The target is cold shock protein 2 from Planctomycetia: MSQGTIKKLTDKGFGFIQGERGDIFFHLSSCDDCQFDDLREGQLVEYTEGQGPKGPRAENVRLIEG

The starting binder is a nanobody, numbered sequentially along its chain: QVQLVESGGGLVQAGGSLRLSCAASGYTDDDYAIGWYRQAPGKERELVAGIYLIGDLTYYADSVKGRFTISRDNAKNTVYLQMNSLKPEDTAVYYCAAFDLTEPDLDYWGQGTQVTVSS

Computed backbone of the complex, before any changes:
């Protein structure tokens, strides 16, 4: 699992996470245990880095609890 | 309907440079990513480089980092792949692809352009 900070959210169901190796794309369908519409820029998340034919993207995106 | 046309392929000597162009139409910038892929004979198609248009965020395969640069011309809806320090291993058909970020199962592909790097 990687960690990052939500950098950008769009009203079309996708966004970007600023991770340790740079920014990474995610889609609302990759959110685990949270709803995309409840996410805010600046929140700390964990995620799995995915590598598919369409390039890198974050999967299993979850808010980090303390 | 998204349409993609690649150009700029050809024959070049090792160590040389080539610039590929992908002219695209039928999409909005904030909804798409554009990628370059390549396929050599007998091998699977592989990602080379890509760009998320909403923020100009780029990514590269490790094999081309430092040699290839992806960029775009906002005014002409064209994405470029500048290929420097070319090696015979870069020989392949290069494809431009567009991915709809709002619908992850939708993608569009060009017909491909041949790049041949001779020793």
């Amino acid at each position: 699992m990687s960690q990052g900070t939500i950098k950008k959210l769009t009203d079309k169901g996708f966004g970007f996470i600023q991770g340790e190796r740079g920014d990474i794309f995610f889609h609302l369908s990759s959110c685990d245990d949270c709803q995309f519409d409840d996410l805010r820029e600046g929140q700390l998340v964990e995620y799995t880095e995915g590598q598919g034919p369409k390039g890198p993207r974050a999967e299993n995106v979850r808010l980090i609890e303390g | 309907q998204v349409q993609l046309v690649e150009s700029g392929g050809g024959l070049v000597q090792a160590g040389g440079s080539l610039r590929l162009s992908c002219a695209a139409s039928g999409y909005t910038d904030d909804d798409y990513a554009i990628g370059w892929y390549r396929q050599a004979p007998g091998k699977e198609r592989e990602l080379v480089a890509g760009i998320y248009l909403i923020g100009d965020l780029t990514y590269y395969a490790d094999s081309v980092k430092g040699r290839f640069t992806i960029s775009r011309d906002n005014a002409k809806n064209t994405v470029y792949l500048q290929m420097n320090s070319l090696k015979p291993e870069d020989t392949a058909v290069y494809y431009c692809a567009a991915f709809d970020l709002t619908e992850p199962d939708l993608d569009y592909w060009g017909q491909g352009t041949q790049v041949t790097v001779s020793s």

Every structure and outcome here is predicted by a model, and none comes from an experiment.

Is the effect of the binder substitution I54V on affinity positive, negative, or null? About null, by prediction. In CDR2, valine rests against the target's K8, F14 and F16 just as isoleucine does, so the extra carbon seems dispensable. The starting design remains the incumbent, the best so far and the parent of the next mutant.

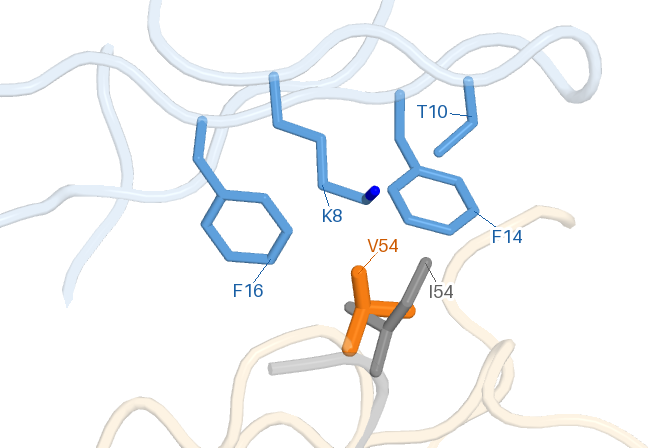
I54V beside target K8, T10, F14 and F16, with the old side chain gray, the new one orange and target residues blue. In every panel, a dashed line is a polar contact in that particular model; the text follows the consensus of the predictions, so the two can differ.

Do D30I and D31N together give the target a stronger partner than the incumbent? No, the model expects an equivalent one. In CDR1, position 30 gives up only a glancing touch on target F14, while position 31 trades its packing and salt bridge with target K12 for packing against F14. The changes may offset each other, and neither is kept.

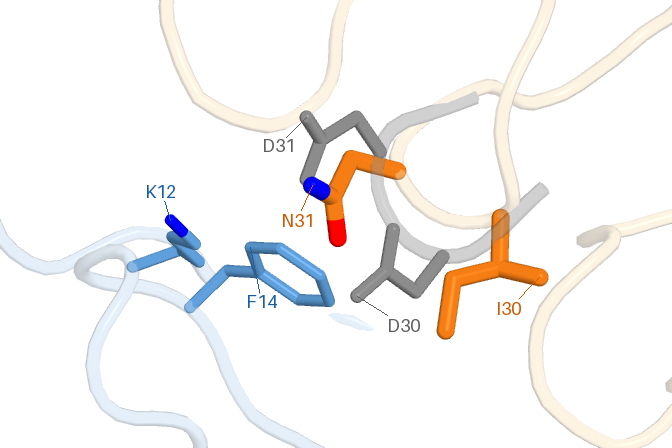
D30I and D31N, shown with target K12 and F14.

Does the mutant carrying D30G and D105Y show enhanced affinity? No, its computed affinity is comparable. Glycine 30 has no lasting contact with the target, and tyrosine 105 in CDR3 only grazes target K54, as the aspartate does. Both positions appear peripheral, and the incumbent stands.

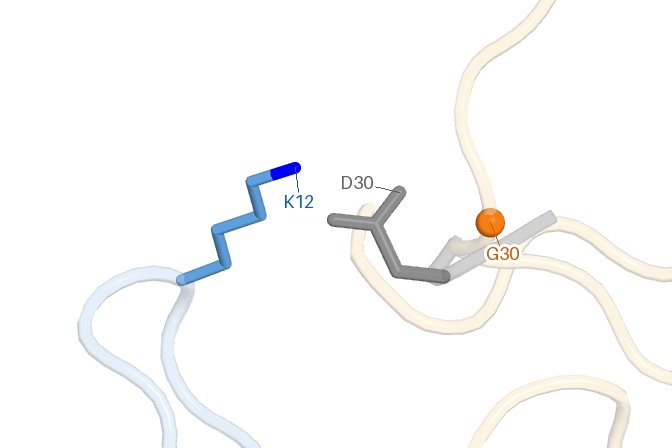
D30G, shown with target K12.

Should the G55I mutant bind worse than the incumbent? No, it is predicted to bind far better. Glycine at this CDR2 position makes no stable contact, whereas isoleucine reaches target F16. Covering an exposed aromatic ring with a hydrophobic side chain plausibly accounts for the gain. G55I is carried forward.

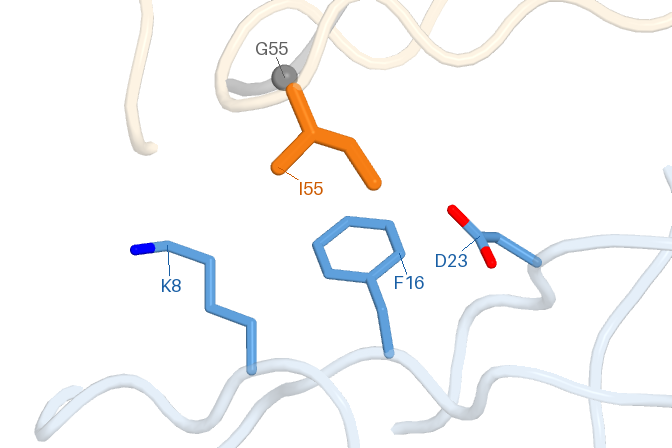
G55I, shown with target K8, F16 and D23.

Should we prioritize D31L when choosing binders to make? No, predicted binding falls, and we keep the aspartate. Leucine loses the salt bridge to target K12 and finds no steady partner. Binder D29 and Y32 pick up contacts, but binder L101 leaves target F25, and binder T102 leaves target K12 and F14. Since the earlier mutant with asparagine here also loses the bridge without penalty, this disturbance of CDR3 may matter more than the charge.

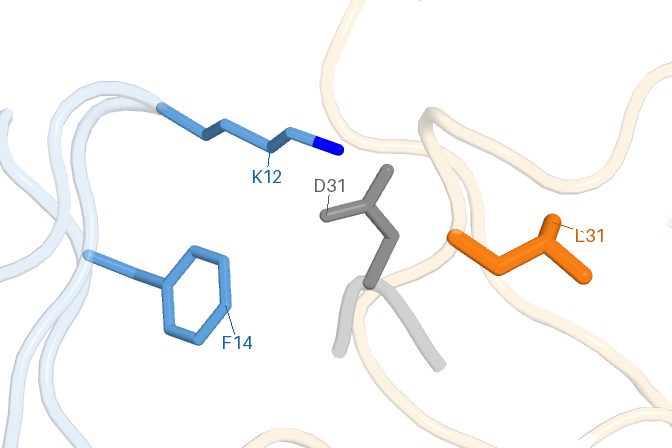
D31L, shown with target K12 and F14.

Does P104L raise affinity, lower it, or leave it alone? The prediction is about the same. Like proline, leucine in this CDR3 position lies against target H27 and keeps a backbone hydrogen bond to target K54. It also reaches target F25, to no evident benefit, so proline stays.

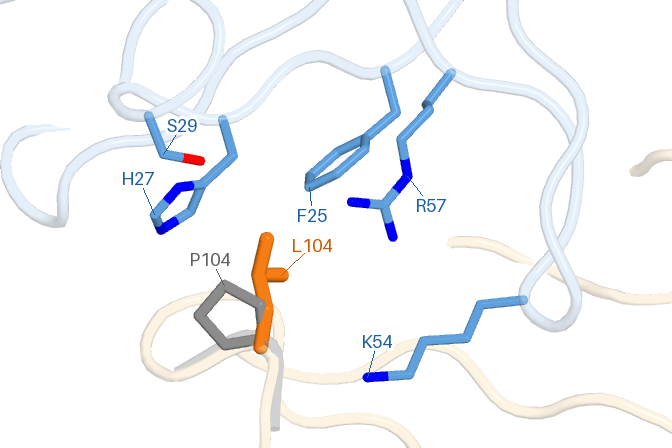
P104L, shown with target F25, H27, S29, K54 and R57.

Would F99E with T102V give the target a stronger partner? Yes, a stronger one in the model. In CDR3, phenylalanine 99 simply leans on target K54, while glutamate keeps that contact and forms salt bridges with target K54 and R57. Valine 102 retains threonine's contact with target K12, drops the one with F14 and makes a backbone hydrogen bond to H27.

Among other shifts, binder D107 gains a salt bridge to target K54, and binder Y37 lets go of target P53. Matching a basic loop with acidic side chains is an attractive explanation, but neither substitution is tested alone. Both join the incumbent.

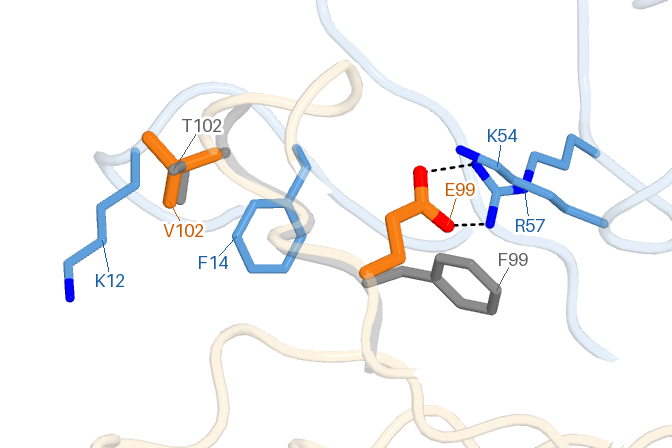
F99E and T102V, shown with target K12, F14, K54 and R57.

Is affinity enhanced in the A33R mutant? No, it is predicted to diminish. Alanine 33 in CDR1 has no steady contact, but arginine presses against target K54, and the salt bridge from binder E99 to that lysine disappears. So do the links from binder Y52 to target R57 and from binder D31 to target F14. A positive charge probably suits this basic loop poorly, and alanine stays.

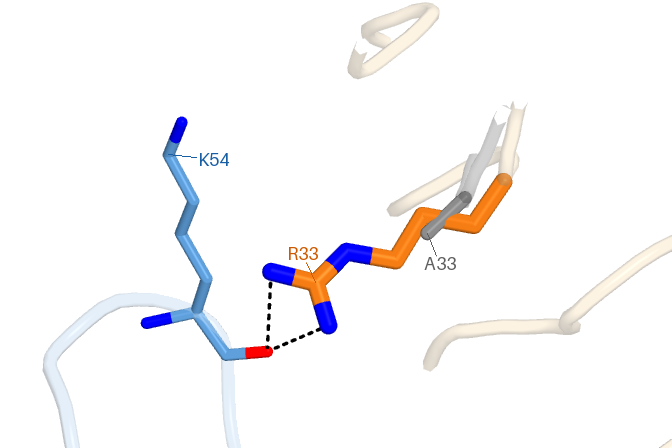
A33R, shown with target K54.

Should we expect a mutant with Y52T and L101H to bind worse? Yes, far worse, and the model cannot place it on the target with confidence. In the incumbent, Y52 of CDR2 covers target F16 and F25 and hydrogen-bonds to target R57, while L101 of CDR3 covers target F14 and F25. A smaller residue at one site and a more polar one at the other may uncover this aromatic patch, though we cannot divide the blame. Neither is kept.

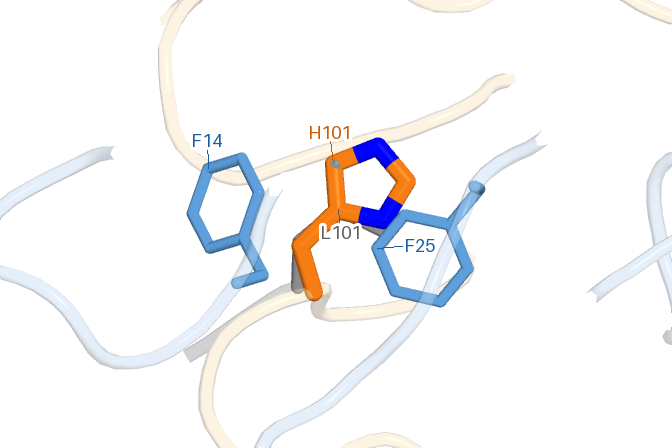
L101H, shown with target F14 and F25.

Does L57Y deserve priority among the binders to make? Yes, predicted binding rises. Leucine in this CDR2 position touches target F16 and D23, whereas tyrosine lies along target G22 and D23 and hydrogen-bonds to the D23 backbone. Binder I55 now reaches D23 too, and binder Y52 exchanges its bond to target R57 for packing and a backbone bond at target P56. A ring with a polar tip seems to suit this edge of the site, and L57Y is carried forward.

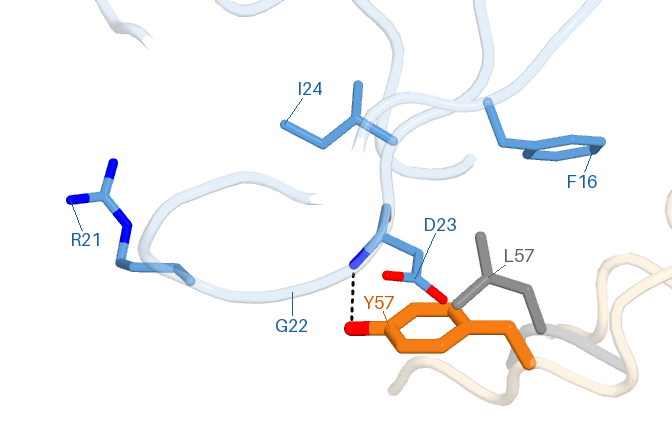
L57Y, shown with target F16, R21, G22, D23 and I24.

Is the effect of Y59M on affinity positive, negative, or null? Strongly negative, the model predicts. Tyrosine 59 in CDR2 sits against target G55 and P56, and methionine holds no lasting contact. Binder Y52 also slips off P56, and salt bridges from binder D29 and E99 are lost, despite new packing by binder I55 and D107. A flexible chain apparently cannot replace the flat ring, so tyrosine stays.

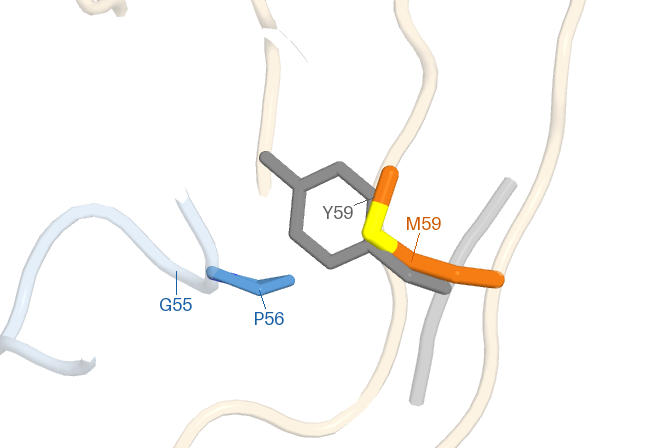
Y59M, shown with target G55 and P56.

Does Y59Q give the target a stronger partner than the incumbent? No, a far weaker one is predicted. Glutamine only brushes target K54 and P56, and binder Y52 loses its hold on P56, although some contacts form elsewhere. With both a nonpolar and a polar replacement faring badly, the tyrosine ring's fit against this loop is probably what counts. The incumbent stands.

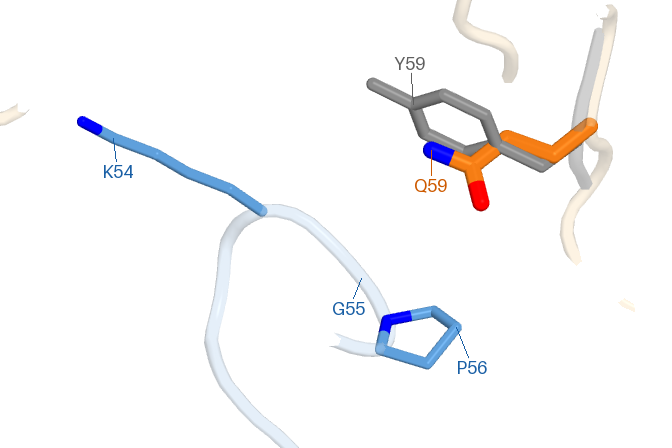
Y59Q, shown with target K54, G55 and P56.

Does combining D31G with Y57I enhance affinity? No, computed affinity is greatly diminished. Glycine 31 loses the salt bridge to target K12 and scarcely meets K12 or F14. Isoleucine 57 touches target F16 and D23 but lacks tyrosine's contact with G22 and its bond to the D23 backbone. Binder D29 and Y52 also release target K12 and P56, respectively. Either substitution or both could be responsible, and neither is kept.

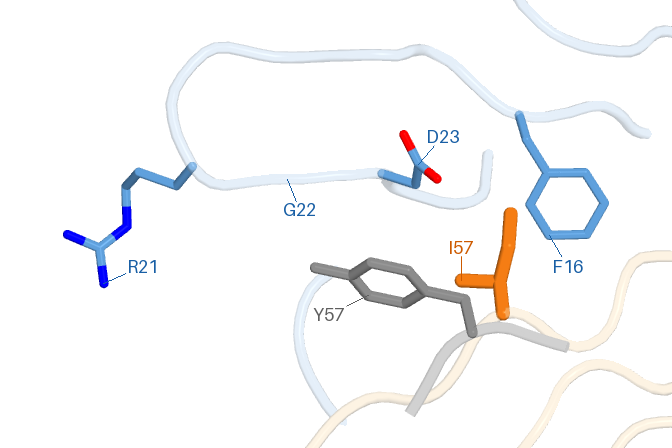
Y57I, shown with target F16, R21, G22 and D23.

Should the mutant with L101G and D107E bind worse than the incumbent? Yes, far worse by prediction, and no reliable bound structure emerges. In the incumbent's CDR3, L101 covers target F14 and F25, and D107 forms a salt bridge with target K54. Glycine removes the hydrophobic side chain, whereas glutamate keeps the negative charge on a longer arm. That makes the loss of leucine the likelier cause, but neither substitution is tested alone. Both are dropped.

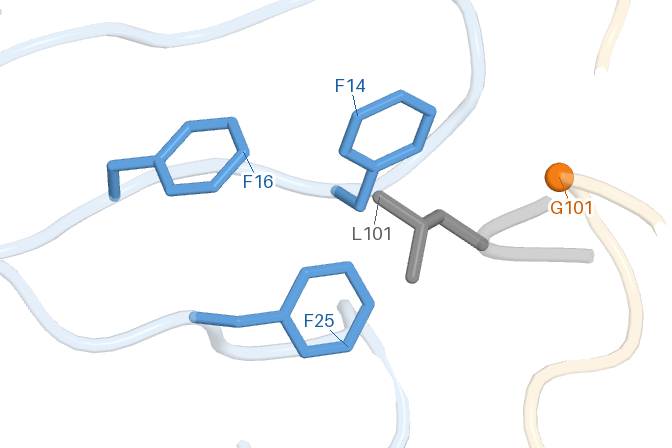
L101G, shown with target F14, F16 and F25.

Should we prioritize I55R? No, predicted binding falls sharply. Isoleucine in CDR2 nestles against target F16 and D23. Arginine still reaches F16 but brings its positive charge close to target K7, while binder Y52 and Y57 lose contact with target P56 and G22, respectively. Repulsion and a poorer hydrophobic fit are likely causes, and isoleucine stays.

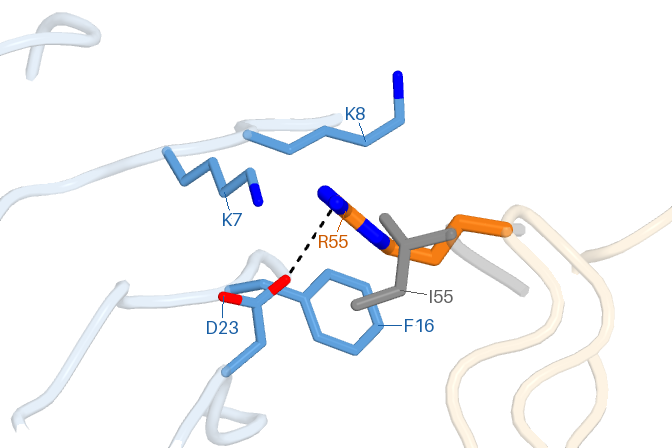
I55R, shown with target K7, K8, F16 and D23.

Is the effect of D29A on affinity positive, negative, or null? Roughly null in the model. Aspartate at this CDR1 position forms a salt bridge with target K12, while alanine finds no lasting partner. Binder D31 also leaves target F14, and binder E99 loses its bridge to target K54. The contacts do not explain why these losses cost so little. The incumbent stands.

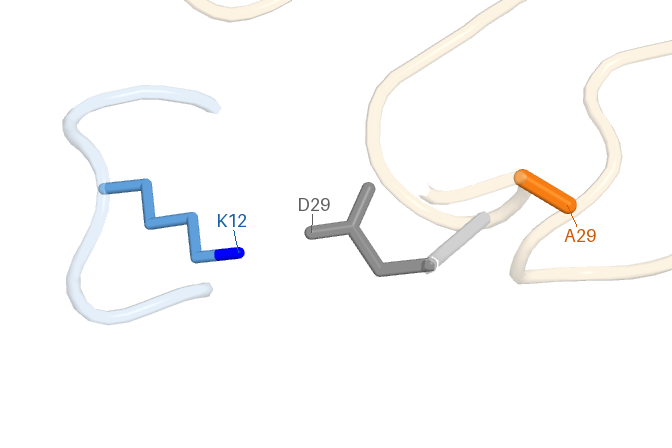
D29A, shown with target K12.

The best design overall carries G55I, L57Y, F99E and T102V, and is predicted to bind far better than the starting nanobody: QVQLVESGGGLVQAGGSLRLSCAASGYTDDDYAIGWYRQAPGKERELVAGIYLIIDYTYYADSVKGRFTISRDNAKNTVYLQMNSLKPEDTAVYYCAAEDLVEPDLDYWGQGTQVTVSS

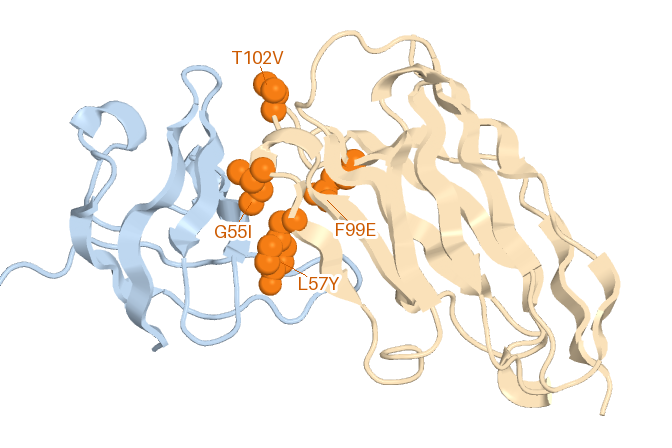
The final complex, with the target pale blue, the binder pale orange and the side chains that differ from the start as orange spheres.

What, then, does this target want from a binder? The predictions favor hydrophobic cover for target F14, F16 and F25, supplied by binder Y52, I55 and L101, with isoleucine or valine at 54. They favor tyrosines at binder 57 and 59, one bonding to the backbone of target D23 and the other lying against target G55 and P56. Around this core, acidic side chains meet basic ones: binder D31 pairs with target K12, D107 with target K54, and E99, which arrives together with V102, with target K54 and R57. Binder positions 29, 30, 104 and 105 tolerate the substitutions tried. The predictions disfavor arginine at binder 33 or 55, near the target's lysines, as well as leucine at 31, a flexible chain in place of Y59, and changes that strip the cover from the aromatic patch.